Scientist: The target is a bacterial DUF2442 domain-containing protein.

Target sequence: MDFIPHVVEAEYIKNYTIRLRFSDGSIKIVSLESYVERGGVFSSLKDKEFFKNFFIDLNTLCWPNGADIAPERLYEIGKKVSNEMLEVAYEKS

Starting binder: QIIRFGNNPGLRRAYRKIRNYIAEVLEGNVEEYKELSKGHSDSDEYAIDSELVKKYLSKEEIEKLKEIMKNEDKETQELFEKLLQ

Backbone model:
Amino acid sequence: MDFIPHVVEAEYIKNYTIRLRFSDGSIKIVSLESYVERGGVFSSLKDKEFFKNFFIDLNTLCWPNGADIAPERLYEIGKKVSNEMLEVAYEKS
Amino acid sequence: QIIRFGNNPGLRRAYRKIRNYIAEVLEGNVEEYKELSKGHSDSDEYAIDSELVKKYLSKEEIEKLKEIMKNEDKETQELFEKLLQ
Repeated sequence: MDFIPHVVEAEYIKNYTIRLRFSDGSIKIVSLESYVERGGVFSSLKDKEFFKNFFIDLNTLCWPNGADIAPERLYEIGKKVSNEMLEVAYEKS
Repeated sequence: QIIRFGNNPGLRRAYRKIRNYIAEVLEGNVEEYKELSKGHSDSDEYAIDSELVKKYLSKEEIEKLKEIMKNEDKETQELFEKLLQ
């Protein structure tokens, strides 16, 4: 990978799972349960209504309390999507 | 010197501005970006190594970063000045 990814779109799927589109056109599903468990700025993400209130700022995924995740980290942990993987992600809800 | 930005929303956003500009500058050299960003924490505090900023950014690029940060509040300016010393 010869670039630094930016998050350009984000869509809530279910539980702690979000669909992301990156600046290279790729679409990835991220599961953020491990971040929910970290505490600190991420402790509020346990509340699913707060978790769903994410937004994109400065090319990455952010929450109103200042929590954010580096876009290259989201790219690294994200699973590349196919139609089959989107169907699986939605059914696990 | 490792400069730590606190965990309040304003300082975290200021950190993101700096990292976003550094990402733009180093877009063609992912290895340098990875080295500079490896002090990035998944915890409550973000960090930037001031020595790596001097190593990888030119004087011209640093002046541009100063312009980007010129309207930040006093607390942010103090941390940013430490980053550049």

All structures and binding changes here are computed predictions, unconfirmed by measurement.

What happens with glutamate in place of the binder's Arg16?

Colleague: That helix 1 arginine forms salt bridges with target Asp57 and Asp68 and lies against Leu58 and Cys62. The mutation is predicted to impair binding severely, leaving no reliable bound arrangement. A negative charge between those aspartates is probably repelled.

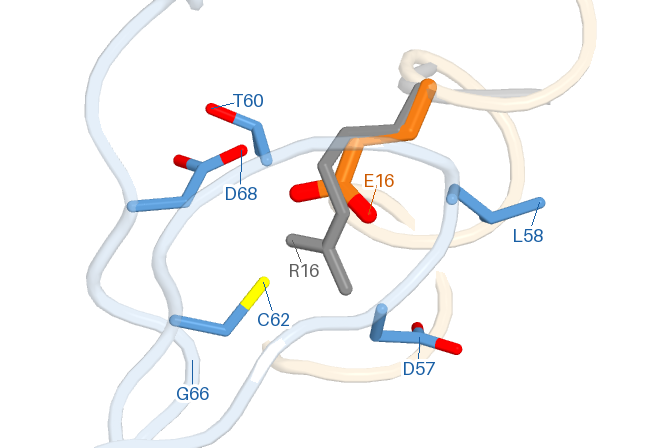
Glutamate in place of Arg16, overlaid on the parent pose near target Asp57 and Asp68, with the old side chain gray, the new one orange and target residues blue. Only one of the repeated predictions is pictured each time, with dashes for its possible hydrogen bonds; the text goes by what most predictions agree on, which may be fewer bonds.

Scientist: And tyrosine in place of Arg16?

Colleague: This is also predicted to impair binding greatly, and no convincing complex emerges. The ring offers packing surface, but presumably cannot replace arginine's pairing with the target aspartates.

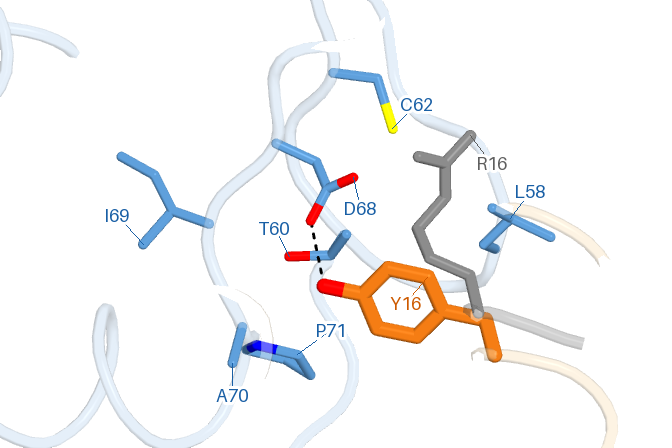
Tyrosine in place of Arg16, near target Leu58, Cys62 and Asp68.

Scientist: What about lysine in place of Arg12, aspartate in place of Arg13 and isoleucine in place of Asp42?

Colleague: On helix 1, Arg12 pairs with target Asp68 and Arg13 with target Asp57, while loop residue Asp42 pairs with target Arg38. Together the mutations are predicted to impair binding sharply, with no dependable pose. Disrupted charge pairing is the likely cause, though no single mutation can be blamed.

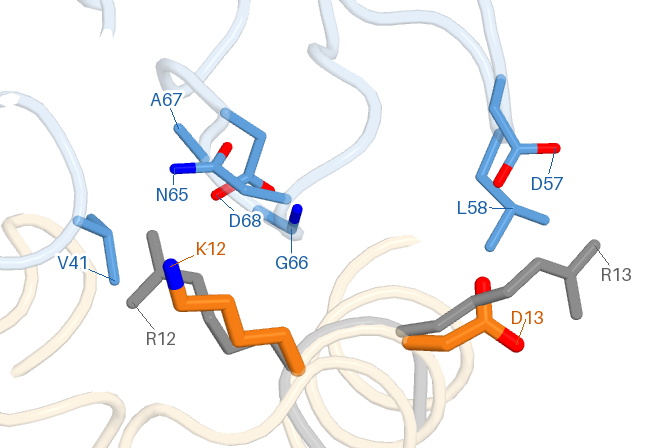
Lysine in place of Arg12 and aspartate in place of Arg13, overlaid on the parent pose near target Asp57 and Asp68.

Scientist: How does asparagine in place of Arg16 fare?

Colleague: Replacing the partner of target Asp57 and Asp68 is again predicted to impair binding severely, and the binder's placement is uncertain. Acidic, aromatic and small polar replacements all fall short, suggesting that this site needs a long, positive side chain.

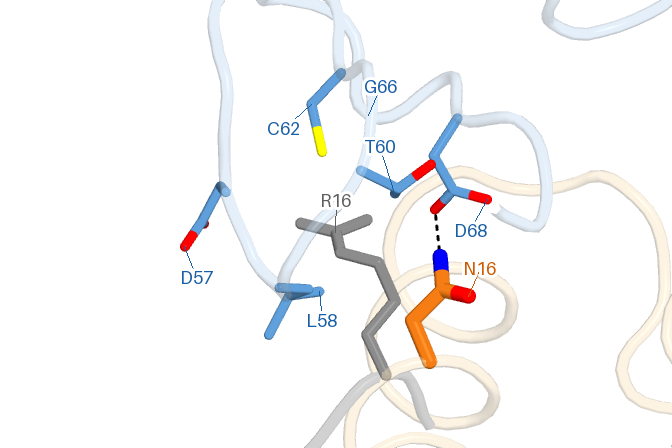
Asparagine in place of Arg16, near target Asp57, Cys62 and Asp68.

Scientist: What does histidine in place of Lys34 do?

Colleague: Lys34, on helix 2, has no lasting contact with the target. The mutation is predicted to improve binding greatly, and this design becomes the parent sequence. His34 rests against target Met1 and hydrogen-bonds to the backbone of Phe3, while binder Val30 gains contact with target Ile4. The compact polar ring probably helps secure the target's N-terminal segment.

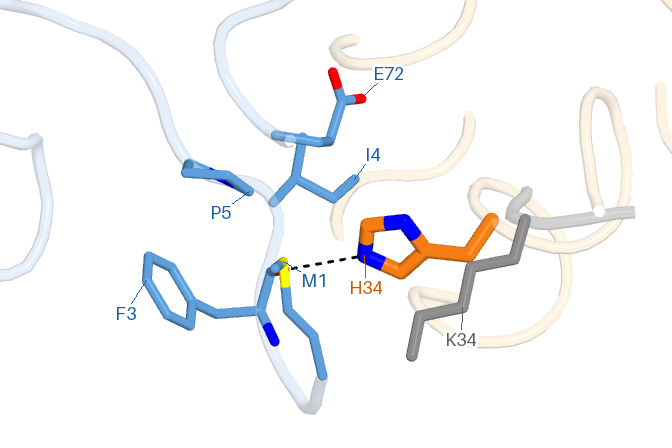
Histidine in place of Lys34, near target Met1, Phe3 and Ile4.

Scientist: And glycine in place of Asn71?

Colleague: Asn71 sits on helix 4 and does not engage the target. Binding is predicted to stay about the same. Glycine makes no contact either, which probably explains why, and it is not kept.

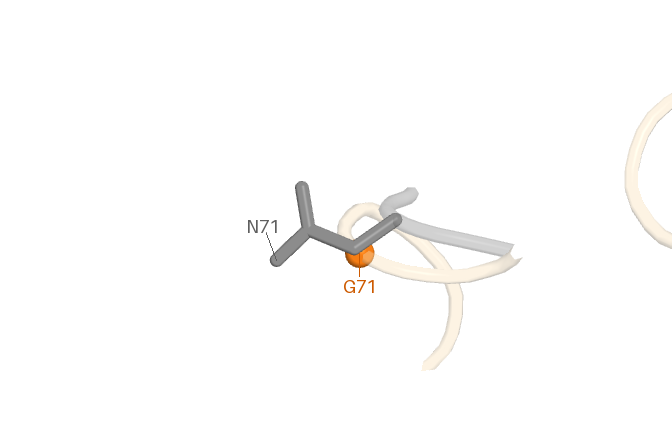
Glycine in place of Asn71, with no target residue close enough to draw.

Scientist: Suppose a design has isoleucine in place of both Ala23 and Val30, lysine in place of His34 and proline in place of Ala47.

Colleague: Ala23, Val30 and His34 together cover target Met1 through Ile4, while Ala47 lies in a strand off the interface. The combination is predicted to impair binding greatly. The binder shifts, and although both isoleucines touch target Ile4, Lys34 loses histidine's contacts. That loss probably contributes, and proline may distort the strand.

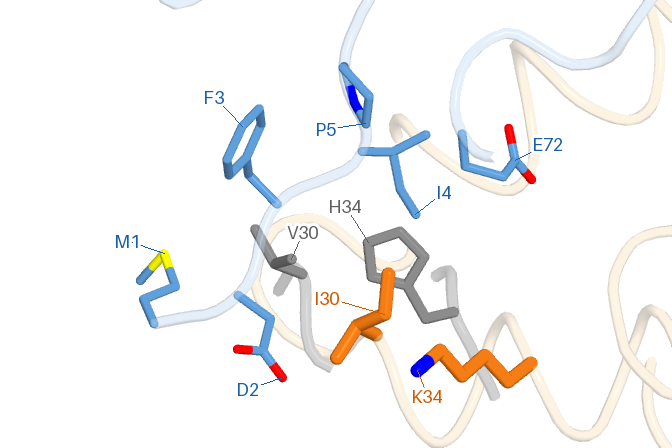
Isoleucine in place of Val30 and lysine in place of His34, near target Met1 through Ile4.

Scientist: What about asparagine in place of Arg12?

Colleague: In the parent sequence, Arg12 touches target Val41 and holds Asp68 through both its charge and its backbone. This mutation alone is predicted to impair binding severely. Asparagine hydrogen-bonds to the backbone of target Gly66 instead, apparently a poor substitute for the salt bridge.

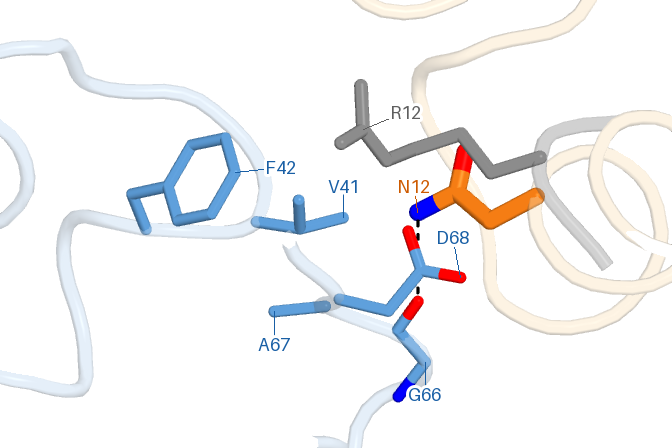
Asparagine in place of Arg12, near target Val41, Gly66 and Asp68.

Scientist: And methionine in place of Asp42?

Colleague: This loop aspartate now pairs with target Arg38 and Arg73. Methionine is predicted to impair binding, though less drastically. It touches target Glu76 but forms no salt bridges, suggesting that this basic patch prefers an acidic partner.

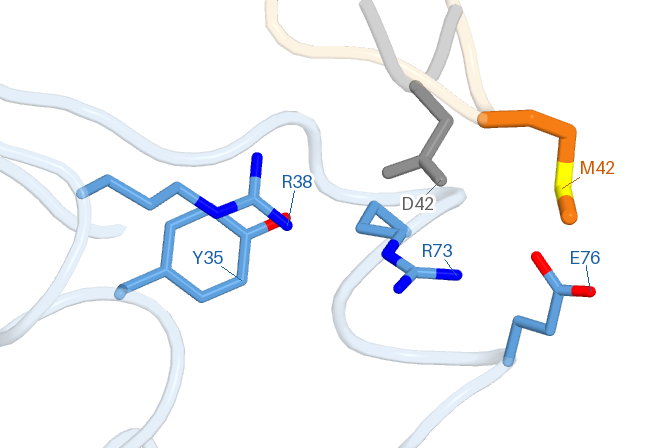
Methionine in place of Asp42, near target Arg38, Arg73 and Glu76.

Scientist: Consider tyrosine in place of Ala23, leucine in place of Val30 and phenylalanine in place of His34.

Colleague: The original residues all meet the target's N-terminal segment, and replacing them is predicted to impair binding greatly. Tyr23 reaches target Met1, Ile4 and Glu72, and Leu30 touches Phe3 and Ile4. Phe34 lies against target Glu72, without histidine's hydrogen bond to Phe3. The binder changes position, perhaps because the added bulk fits poorly.

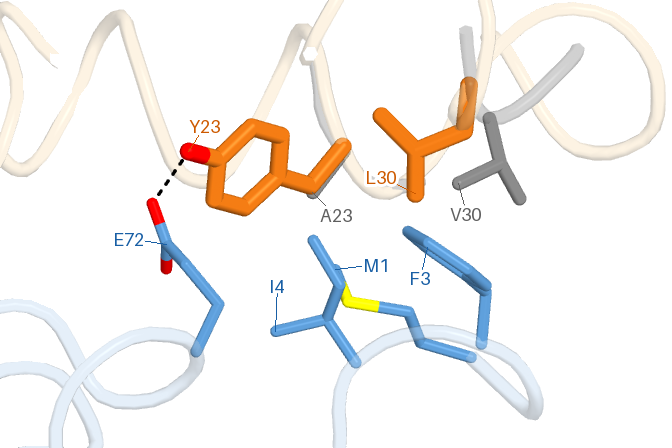
Leucine in place of Val30 and tyrosine in place of Ala23, with the parent overlaid on the new pose near target Phe3, Ile4 and Glu72.

Scientist: What about lysine in place of Arg12, valine in place of Asn20, tyrosine in place of His34 and valine in place of Tyr46?

Colleague: Arg12 and loop residue Tyr46 both engage target Asp68, Asn20 hydrogen-bonds to target Asn59, and His34 meets target Met1 and Phe3. The set is predicted to impair binding. Tyr34 preserves histidine's contacts, but Lys12 keeps only target Val41, Val20 keeps only target Leu58, and Val46 disengages. The lost polar contacts, especially around target Asp68, are a plausible cause.

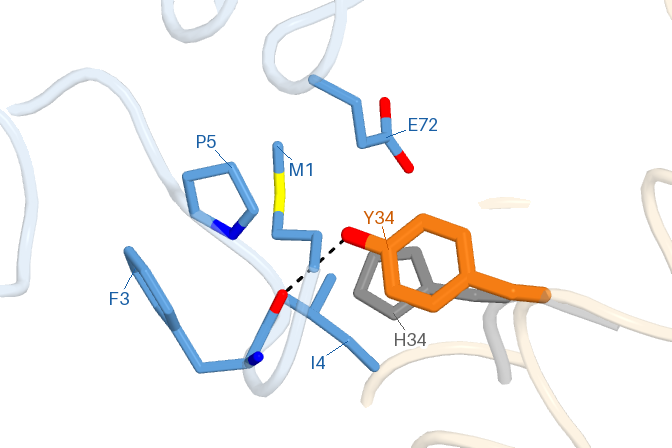
Tyrosine in place of His34, near target Met1, Phe3 and Glu72.

Scientist: And glutamate in place of Arg13, tryptophan in place of Asn20 and arginine in place of Tyr33?

Colleague: Arg13 and Asn20 contact the target's Asp57 to Asn59 stretch, while Tyr33 on helix 2 touches target Ile4 and hydrogen-bonds to Glu72. These mutations are predicted to impair binding severely, with no trustworthy pose. Repulsion from target Asp57, crowding by tryptophan and loss of the tyrosine ring could each contribute.

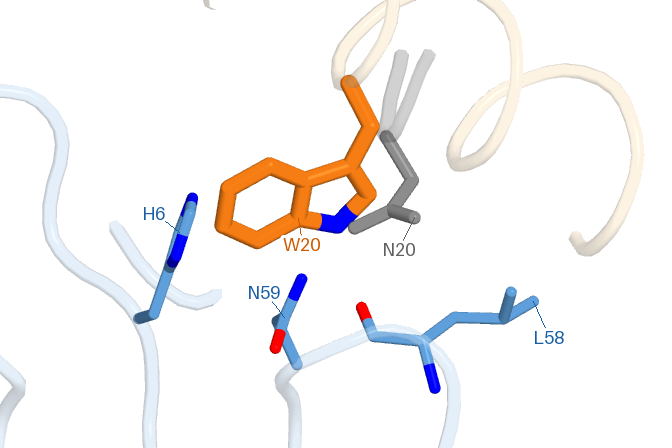
Tryptophan in place of Asn20, overlaid on the parent pose near target His6, Leu58 and Asn59.

Scientist: What comes of alanine in place of Pro9, glycine in place of Leu11, methionine in place of Ser37 and tyrosine in place of Ser41?

Colleague: Pro9 on helix 1 touches target Val41, loop residue Ser41 grazes target Ala70, and the others make no sustained contact. This combination is predicted to improve binding, so all four enter the parent sequence. Tyr41 lies against target Glu72, Ala9 brushes target Asn65 and Gly66, and Gly11 and Met37 stay unengaged. Binder Arg16 also regains its salt bridge with target Asp57. The tyrosine's broader surface may help, but its effect is not isolated.

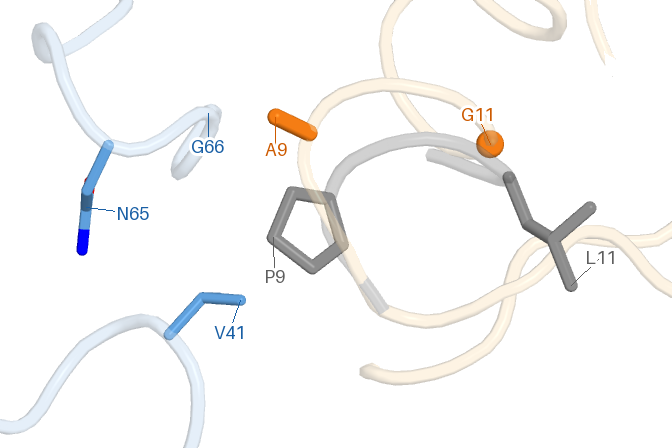
Alanine in place of Pro9 and glycine in place of Leu11, near target Val41, Asn65 and Gly66.

Scientist: How about proline in place of Arg19?

Colleague: Here Arg19, on helix 1, pairs with target Asp68 and rests against Ala70 and Pro71. Proline is predicted to impair binding greatly. It loses those contacts, the binder moves, and binder Arg12 gives up its hydrogen bonds to the target backbone. Lacking an amide hydrogen, proline probably disturbs the helix as well.

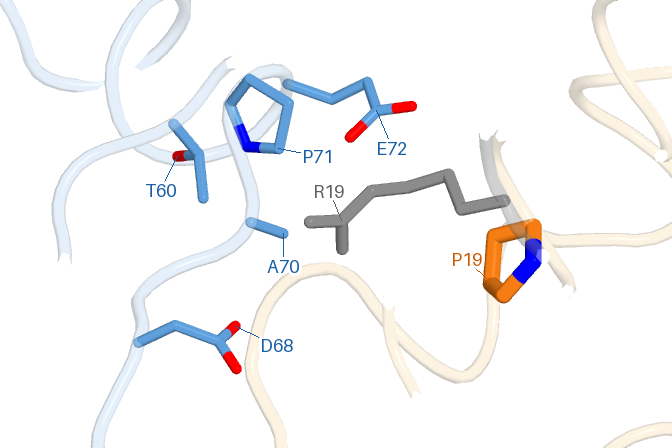
Proline in place of Arg19, near target Asp68, Ala70 and Pro71.

Scientist: And glutamine in place of Ala9, lysine in place of Tyr33 and alanine in place of Tyr41?

Colleague: Ala9 only skims the target, whereas both tyrosines contact target Glu72 and Tyr33 also meets Ile4. The mutations are predicted to impair binding sharply, and no clear docking arrangement remains. Removing both rings probably strips away useful packing.

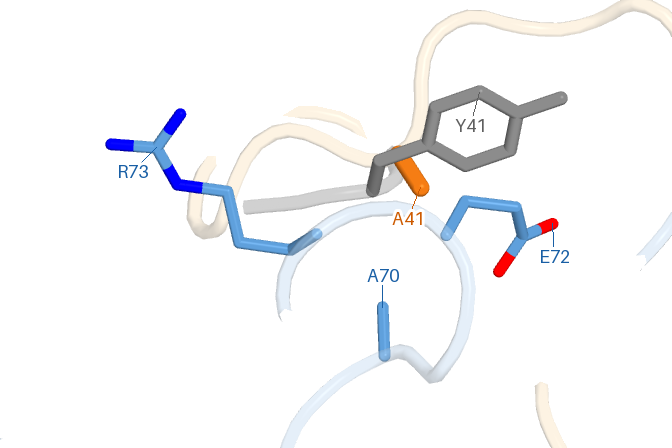
Alanine in place of Tyr41, near target Ala70, Glu72 and Arg73.

Scientist: What about histidine in place of Tyr21, lysine in place of Glu32 and glycine in place of Asn71?

Colleague: These residues, on helices 1, 2 and 4, have no regular target partners. Predicted binding is essentially unchanged, so the parent sequence stays. The replacements also remain off the interface, and the contact changes elsewhere seem to have little net effect.

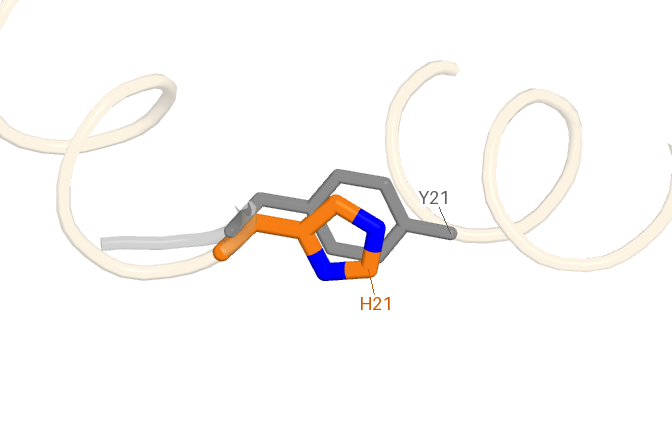
Histidine in place of Tyr21, with no target residue close enough to draw.

Scientist: Take asparagine in place of Arg19, histidine in place of Val30, leucine in place of His34 and tyrosine in place of Asp44.

Colleague: Arg19 pairs with target Asp68, loop residue Asp44 pairs with target Arg38, and Val30 and His34 hold the target's N-terminal segment. Changing all four is predicted to impair binding severely. The binder cannot be placed reliably, perhaps because several parts of the interface are disturbed at once.

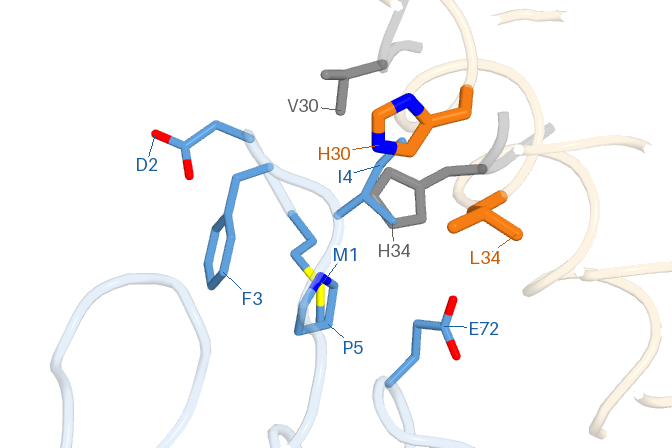
Histidine in place of Val30 and leucine in place of His34, overlaid on the parent pose near target Met1 through Ile4.

Scientist: And lysine in place of Glu32, asparagine in place of Gly39 and glutamate in place of Lys82?

Colleague: They sit in helix 2, a loop and helix 5, none in steady contact with the target. The set is predicted to improve binding and joins the parent sequence. The new residues do not engage the target either, so the contacts leave this gain unexplained.

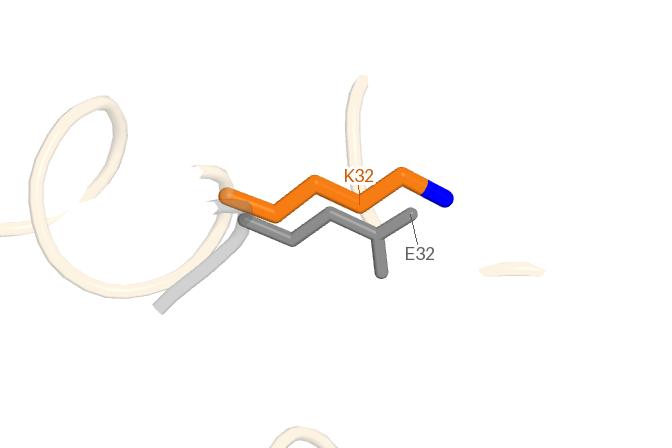
Lysine in place of Glu32, with no target residue close enough to draw.

Scientist: What about methionine in place of Arg13, leucine in place of both Asn20 and Tyr33, and isoleucine in place of Ala23?

Colleague: Arg13 pairs with target Asp57, Asn20 hydrogen-bonds to the backbone of target Leu58, and Tyr33 to target Glu72. Ala23 and Tyr33 both touch target Ile4. These mutations are predicted to impair binding greatly, leaving no credible pose. The hydrophobic replacements cannot supply those polar bonds, which probably accounts for much of the loss.

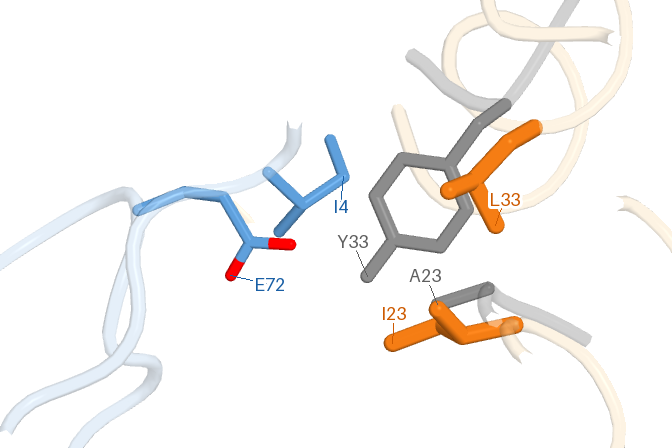
Leucine in place of Tyr33 and isoleucine in place of Ala23, near target Ile4 and Glu72.

Scientist: Which design comes out best overall?

Colleague: The one carrying His34, then Ala9, Gly11, Met37 and Tyr41, then Lys32, Asn39 and Glu82. Together these are predicted to improve binding greatly over the start, with a confidently modelled interface.

Final binder: QIIRFGNNAGGRRAYRKIRNYIAEVLEGNVEKYHELMKNHYDSDEYAIDSELVKKYLSKEEIEKLKEIMKNEDKETQELFEELLQ

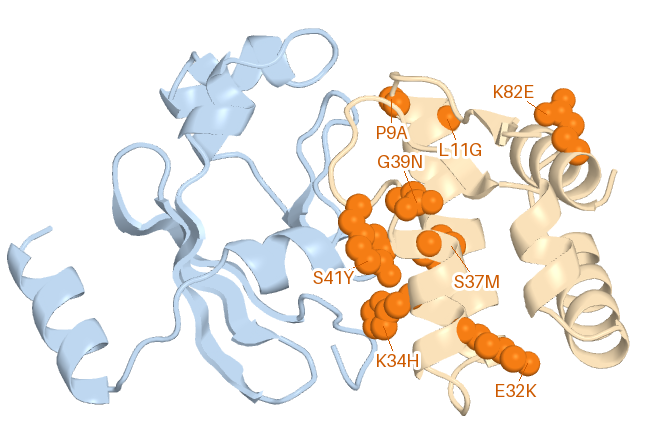
The whole final complex, with the target pale blue, the binder pale orange and side chains that differ from the start as orange spheres.

Scientist: So what does this target want from a binder?

Colleague: The predictions favor long, positive side chains on helix 1, facing target Asp57 and Asp68. Single mutations support Arg12 and Arg16, while the case for Arg13 rests on combined changes. In the binder's loop, they favor acidic Asp42 opposite target Arg38 and Arg73, with Asp44 also pairing with Arg38.

Against the target's N-terminal segment, His34 gives the clearest predicted gain, offering a ring that both packs and hydrogen-bonds. Less directly, the designs support compact hydrophobic residues at binder positions 23 and 30, polar Asn20, tyrosines at 33 and 41 beside target Glu72, and Tyr46 beside target Asp68.

The predictions argue against removing or reversing the paired charges, putting proline in the middle of helix 1, adding bulk around target Ile4, and trading hydrogen-bonding side chains for purely hydrophobic ones.